Antibody replacements against a RelE/ParE family toxin

The target is a type II toxin-antitoxin system RelE/ParE family toxin from Methanoregula sp.

Target sequence: MDIVGFKTPELQAICESEREANRKLGAPCAKKLRTRLSEIQAAPFATNLPAGNPHELKRERAGEYSLSLVGLVRLTFVPANSPVPTKDGRIDWSKVNKVTIEYIGNYHDY

Starting antibody Fv, each chain numbered sequentially: VH: EVQLVESGGGLVQPGGSLRLSCAASGLTLSDNSMRWVRQAPGKGLEWVSLIDEDGKTEYADSVKGRFIISRHNSKNILYLQMNSLRAEDTAVYFCARVYSLGRLDVWGQGTAVTVSA VL: DIQLTQSPSFLSASVGDRVTITCRASQGIGYRLAWYQQKPGRAPKLLIYAASILKSGVPSRFSGSGSGTVFTLTISSLQPEDFATYYCQQYYSDPWTFGQGTKLEIK

Co-folded model of the target and the binder:
């Protein structure tokens, strides 16, 4: 899939810079982030992601797709296809091949 | 701070050999995909060789069978062994690191190789 | 290997001009294109990746666009420090290849 954007400049800096990723996330989580970004780029579609318990989120985060980093820390992304693929009124993740990085953190506590 | 420093360039006769080194600091070579890229005087950038995190290597057709990319993980040094050198191998040789998102985000300053009789 | 062809190979322009450089790929590469700036005697510097994402710290007068096989780098108001050679580079498949370069001279 093509990563075509980031929700915030802070997310972009974390994904671009090993130093920023280490500082914000710690070294083990930063290494996992790098692995997840590589897997996103290698996968043809979101449903082809090989690891990290890939799944769509619900409720307050509906429309996001989640990958595990370390512990409770997650990486999420949203579709960037135009138009966004749908089936039965829901996002068809099997056809999503462009993404924007949306969030890195622990959404379970907040 | 991430740094790459190339060394081992110099003047060599056609048919000769050189080994280039790229010393890395602030990164672990075995966790990174690495590239050698060269630039002939007044010319553009040309990829030369790569080594991935898994140790998989590839070479440009112009150097295949003559150049060998390798790394020493405990010393954190990337190498380019250049054999059977030709005049057209005259260039500045850069090492570069691939980071996330498929970018060459860190480059060394380069080391100059001149192949001349 | 994926061939990248830049146009023009050479460009002369004045400070304040809008400059556009094109890169054409020999096959579809999606959005996996980067742009580098190189000044004489220096290593290349990344400006843009993913066709249009400006690297943090790069001036906003630089922009990129395109997808598939045709990509552009635009400098909206040329500055004296923008005198350099510009390269496109694909990272769709190994080996990651470069365009032949566009030398930008300022008059």

The structures and every effect on binding described here come from computation, not from experiment.

Problem 1. The starting design is the first baseline. Light-chain Y49 and S56 hydrogen-bond to target E16, Y49 also rests on target F6, and light-chain I53 lies against target V4 and F6. What does light-chain Y49F/I53R/S56W do?

Solution. Predicted binding is greatly reduced, and the baseline stays. The candidate cannot be placed reliably. Removing hydroxyls from E16 and putting a charge on a hydrophobic patch could both contribute.

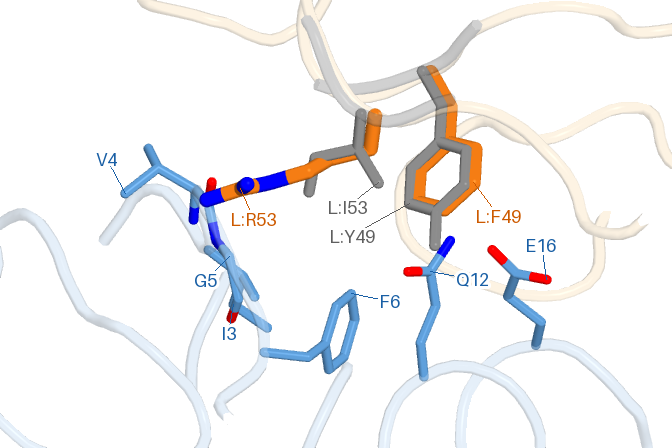
Light-chain I53R and Y49F overlaid on the baseline pose near target V4, F6 and E16, with old side chains gray, new ones orange and target residues blue. The close-ups each come from a single predicted structure, whose polar contacts are dashed; a bond that most other predictions lack is treated as absent in the text.

Problem 2. In CDR-H3, heavy-chain Y99 covers target E16, S17, E18 and R34, L101 touches target I3 and F6, and R103 hydrogen-bonds to the target E16 backbone. How does heavy-chain Y99N/L101F/R103G fare?

Solution. It ranks far worse and is dropped. Its position on the target is uncertain; reshaping so much of the loop may spoil the fit.

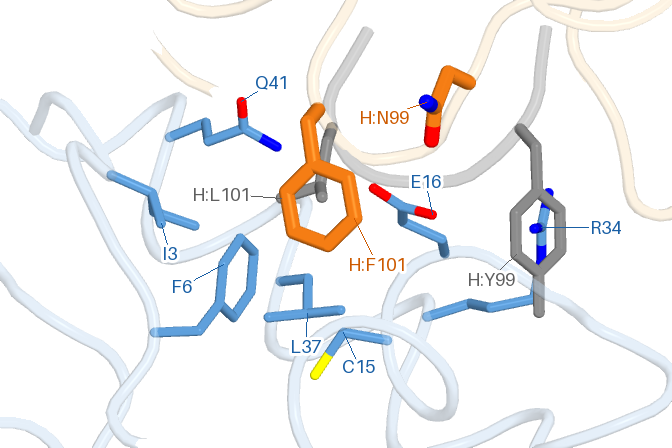
Heavy-chain L101F and Y99N with target F6, E16 and R34.

Problem 3. Heavy-chain R97 forms a salt bridge with target E18 but sits near the like-charged target R34. The light-chain L54 backbone hydrogen-bonds to target Q12. What follows from heavy-chain R97H with light-chain L54N?

Solution. Predicted affinity increases, making this the baseline. H97 has no lasting target contact, while N54 keeps the backbone bond. Heavy-chain S100 gains contact with target R34 and Q41, heavy-chain L101 trades target I3 for E16, and heavy-chain R103 loses its bond to E16. Relief of repulsion near R34 may help, but neither replacement is tested alone.

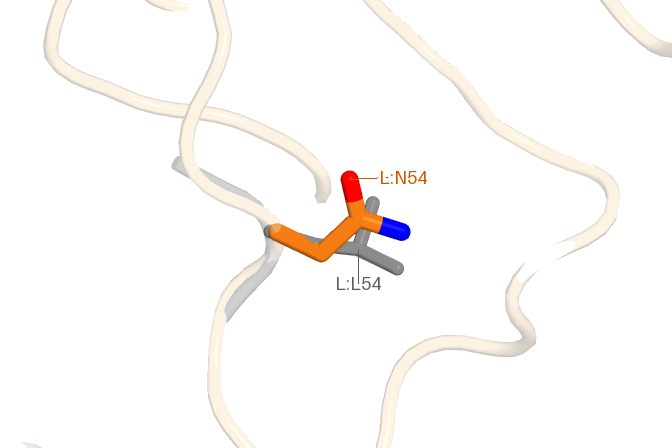
Light-chain L54N, with no target residue near enough to draw.

Problem 4. Heavy-chain D105 grazes target E16. Light-chain R32, in CDR-L1, forms a salt bridge with target D2 and hydrogen-bonds to the backbone of target M1 and Q41. What about heavy-chain D105R with light-chain R32F?

Solution. The pair is predicted to be strongly deleterious and is discarded. No dependable pose emerges. Phenylalanine cannot make the arginine's polar bonds, a plausible cause, though D105R may contribute.

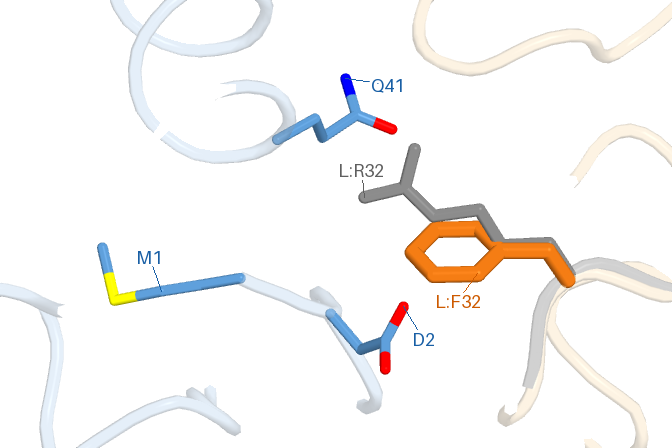
Light-chain R32F overlaid on the baseline pose beside target M1, D2 and Q41.

Problem 5. Light-chain K55, in CDR-L2, only brushes target Q12 and E16. What is the effect of K55E?

Solution. The candidate is predicted to bind much more weakly, so lysine stays. With no reliable pose to inspect, the likely explanation is repulsion between the new glutamate and target E16.

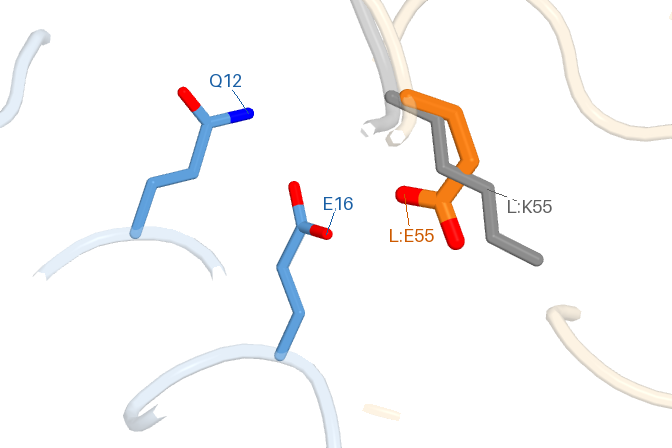
Light-chain K55E overlaid on the baseline pose near target Q12 and E16.

Problem 6. The heavy-chain D31 backbone hydrogen-bonds to target R34. Light-chain R32 holds target M1, D2 and Q41, and light-chain Y49 meets target F6 and E16. How does heavy-chain D31S with light-chain R32L/Y49R compare?

Solution. Predicted affinity decreases sharply, and the baseline stands. The binding arrangement is unresolved. Losing the R32 salt bridge or the Y49 ring could be responsible.

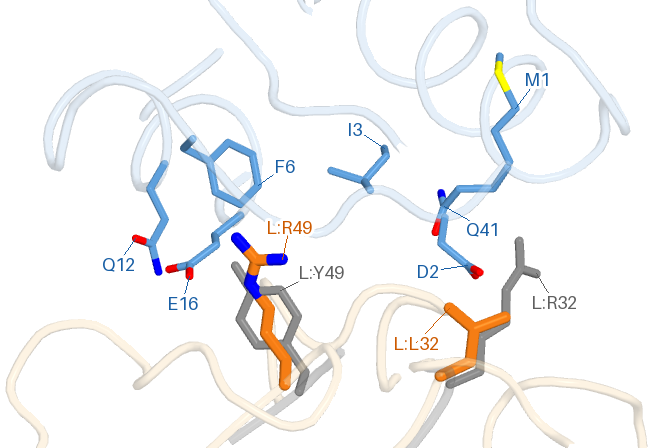
Light-chain Y49R and R32L overlaid on the baseline pose with target D2, F6, E16 and Q41.

Problem 7. Heavy-chain G26, in CDR-H1, just reaches target E18, while heavy-chain Y99 spans target E16 to E18 and R34. What does heavy-chain G26I/Y99T do?

Solution. It ranks worse and is not kept. Neither new residue maintains contact with the target. Removing the ring with nothing to fill its place may account for the loss.

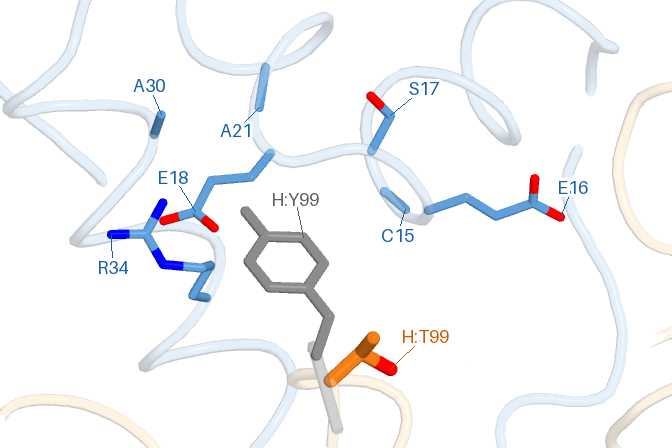
Heavy-chain Y99T with target E16, S17, E18 and R34.

Problem 8. Heavy-chain Y99F removes only the hydroxyl from the ring lying against target E16, S17, E18 and R34. What happens?

Solution. Predicted binding is reduced, so tyrosine remains. F99 keeps those neighbors and adds target C15, so the contacts do not explain the result. The hydroxyl may simply suit these polar surroundings.

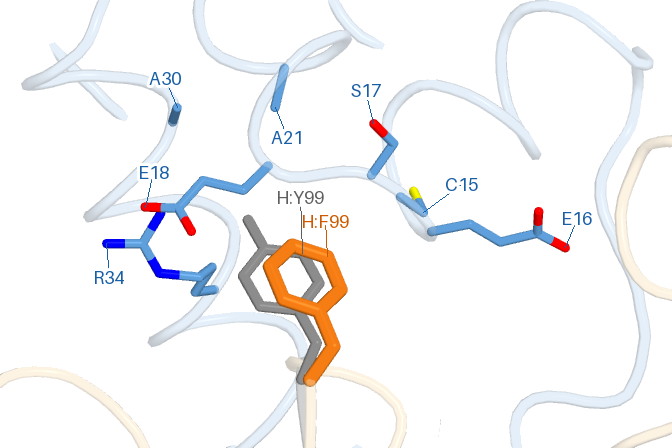
Heavy-chain Y99F with target C15, E16, E18 and R34.

Problem 9. Neither heavy-chain L29, in CDR-H1, nor heavy-chain H97 stays in contact with the target. How does heavy-chain L29S/H97R fare?

Solution. It is predicted to bind more tightly and becomes the baseline. R97 regains its salt bridge to target E18, S29 lightly touches target E18 and R34, and heavy-chain D31 gains a salt bridge to R34. Since leaving arginine also accompanied a gain, its value probably depends on its surroundings; serine may let CDR-H1 settle so that both target charges have partners.

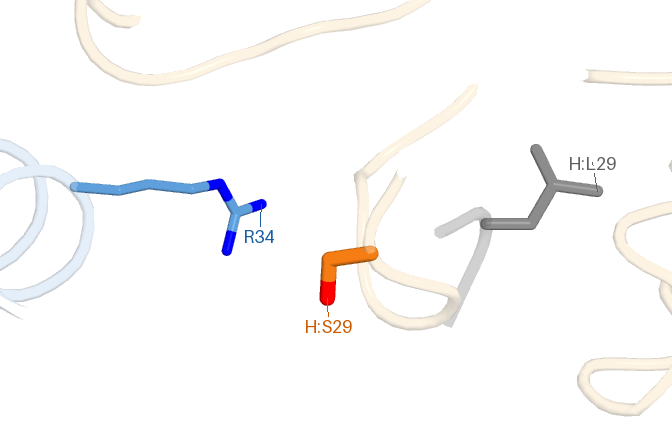
Heavy-chain L29S near target R34, with the old binder overlaid on the new pose.

Problem 10. Light-chain Y31, in CDR-L1, lies against target D2, V4 and K98. What comes of Y31L?

Solution. Predicted binding is improved, and leucine joins the baseline. L31 retains only target D2, and light-chain Y49 loses contact with target F6. These losses do not explain the gain, although the ring is evidently dispensable in the model.

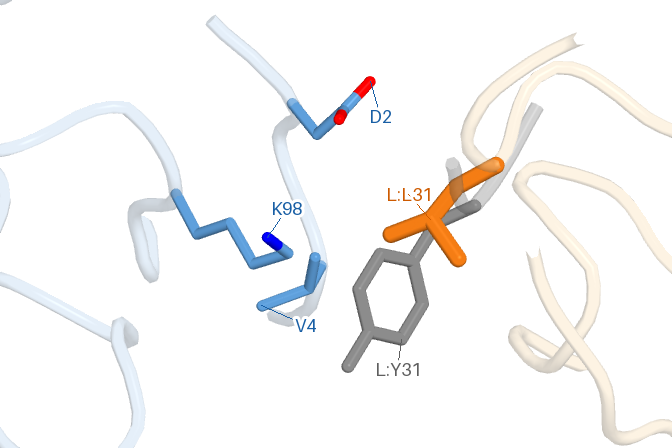
Light-chain Y31L with target D2, V4 and K98.

Problem 11. Heavy-chain S100 hydrogen-bonds to the target C15 backbone, and heavy-chain D105 skims target E16. What does heavy-chain S100M/D105H do?

Solution. This candidate ranks far worse and is set aside. M100 nestles against target C15, L33, R34 and L37, and H105 against target E16, but heavy-chain L101 loses target F6 and E16. Methionine gives up the serine's hydrogen bond and may displace the loop in this setting.

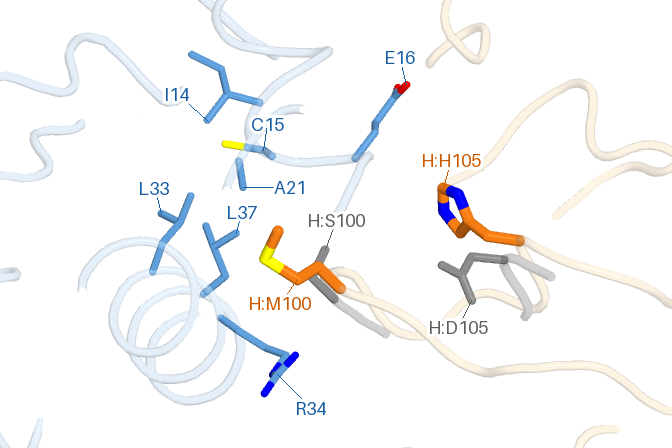
Heavy-chain S100M and D105H with target C15, E16, L33, R34 and L37.

Problem 12. Heavy-chain S100 bonds to target C15, heavy-chain G102 grazes target Q41, and light-chain I53 touches target V4 and F6. What about heavy-chain S100M/G102H with light-chain I53V?

Solution. Predicted affinity decreases greatly, leaving the baseline in place. M100 meets target C15, R34 and L37, H102 finds no steady partner, and V53 reaches only V4. Heavy-chain N32 loses its hydrogen bond to R34. The bulkier loop may fit poorly.

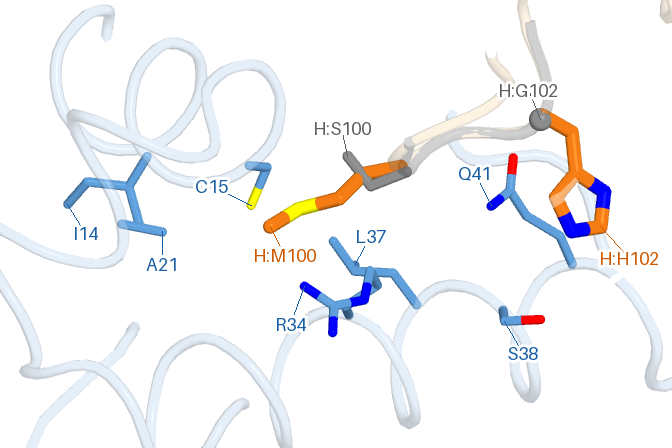
Heavy-chain S100M and G102H with target C15, R34, L37 and Q41.

Problem 13. Starting again from heavy-chain S100 bonded to target C15 and G102 near target Q41, how does heavy-chain S100M/G102H do by itself?

Solution. It is predicted to be deleterious and is not adopted. M100 contacts target C15, L33, R34 and L37, and H102 meets Q41. Heavy-chain R103 regains its bond to target E16, but heavy-chain Y99 loses E16 and L101 loses target F6, again suggesting a displaced loop. The drop is smaller than before, so light-chain I53V appears costly in that combination.

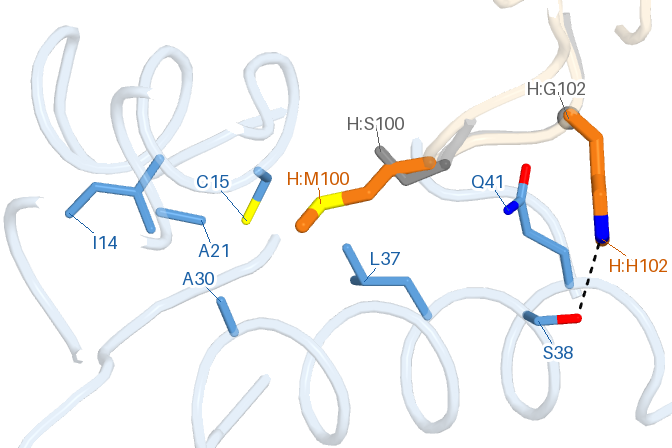
Heavy-chain S100M and G102H with target C15, L37, S38 and Q41.

Problem 14. Heavy-chain R103 and D105 each make only glancing contact with target E16. What is the effect of heavy-chain R103I/D105H?

Solution. The pair is predicted to be beneficial and forms the new baseline. I103 has no lasting target contact, while H105 rests against E16 and hydrogen-bonds to its backbone. Heavy-chain L101 gains target C15 and a backbone bond to target Q41. Exchanging an acid for a hydrogen-bond donor beside E16 plausibly helps, though it did not rescue S100M earlier and is never tested alone.

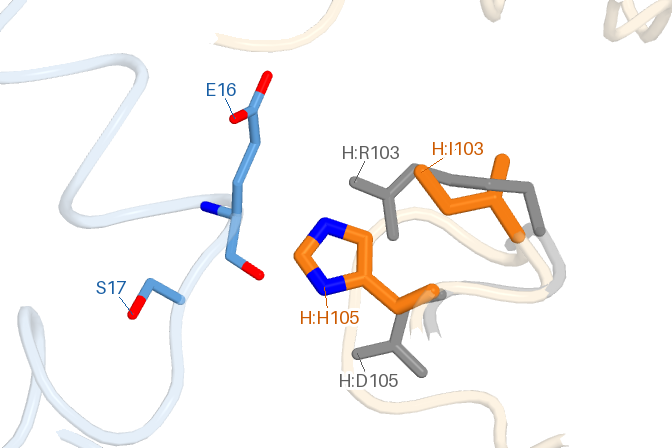
Heavy-chain D105H and R103I with target E16 and S17.

Problem 15. Heavy-chain L27 brushes target E18, light-chain A50 brushes target I3, and light-chain R32 bonds to target M1, D2 and Q41. How does heavy-chain L27D with light-chain R32L/A50I compare?

Solution. Predicted binding is much reduced, and the baseline holds. I50 leans on I3 and D27 grazes target E18 and N22, but L32 loses hold of the target and heavy-chain L101 loses target F6 and C15. The missing arginine is a likely cause, perhaps compounded by an acid near E18.

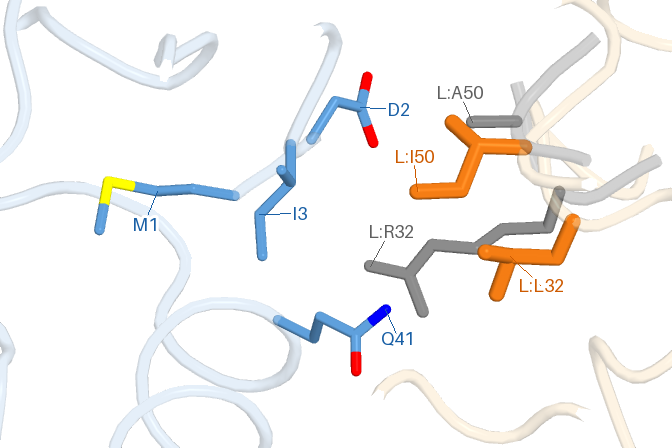
Light-chain R32L and A50I with target M1, D2, I3 and Q41.

Problem 16. Heavy-chain Y99 covers target E16 to E18 and R34, heavy-chain S100 bonds to target C15, and light-chain I53 touches target V4 and F6. What follows from heavy-chain Y99G/S100M with light-chain I53V?

Solution. The candidate ranks better and is carried forward. G99 makes no steady contact, while M100 spreads over target C15, S17, E18, A21 and R34, its backbone bonding to target Q41. V53 keeps only V4. Heavy-chain T28 gains target N22 and light-chain Y49 bonds to target Q12, while heavy-chain S29 and L101 lose backbone bonds to E18 and Q41, respectively. Methionine seems to take space the tyrosine vacates, which could explain why it fared poorly beside Y99.

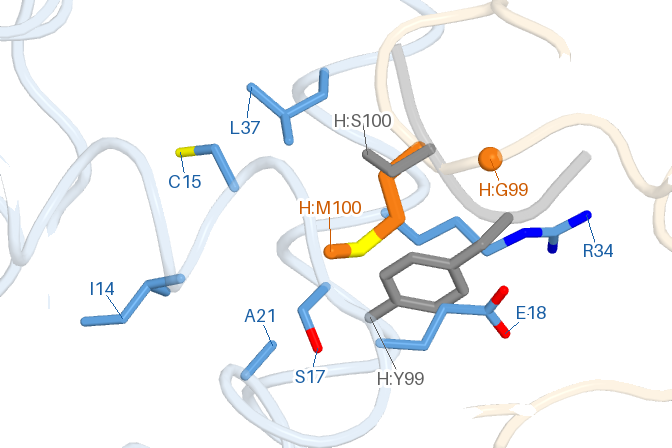
Heavy-chain S100M and Y99G with target C15, S17, E18, A21 and R34.

That candidate is the best overall and ranks far better than the start, with a confidently predicted interface. It carries heavy-chain L29S/Y99G/S100M/R103I/D105H and light-chain Y31L/I53V/L54N.

Final sequence: VH: EVQLVESGGGLVQPGGSLRLSCAASGLTSSDNSMRWVRQAPGKGLEWVSLIDEDGKTEYADSVKGRFIISRHNSKNILYLQMNSLRAEDTAVYFCARVGMLGILHVWGQGTAVTVSA VL: DIQLTQSPSFLSASVGDRVTITCRASQGIGLRLAWYQQKPGRAPKLLIYAASVNKSGVPSRFSGSGSGTVFTLTISSLQPEDFATYYCQQYYSDPWTFGQGTKLEIK

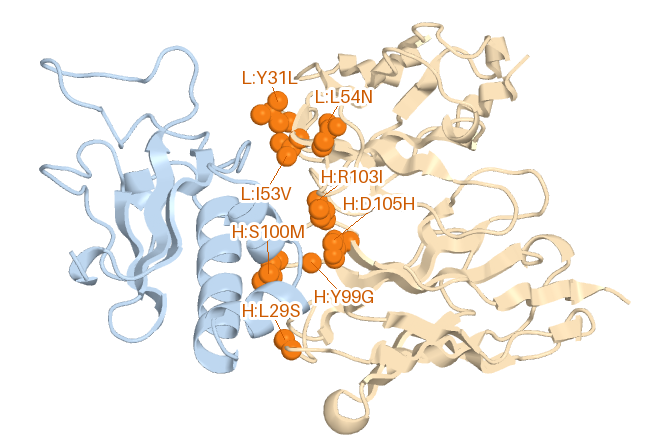
The final complex, with the target pale blue, the binder pale orange and side chains that differ from the start as orange spheres.

The predictions favor complementary partners for the target's charges: heavy-chain R97 for target E18, heavy-chain D31 with polar S29 and N32 for target R34, and light-chain R32 for target D2 and the nearby backbone. Target E16 suits hydrogen-bond donors, here light-chain Y49 and S56 and heavy-chain H105. Hydrophobic side chains suit the rest: heavy-chain M100 by target C15 and A21, heavy-chain L101 by target F6, and an aliphatic residue at light-chain 53 by target V4.

They disfavor an acid at light-chain 55, methionine at heavy-chain 100 beside Y99, and replacing that tyrosine while S100 remains. Every candidate that replaces light-chain R32 or Y49 also ranks far worse, although each carries other replacements too.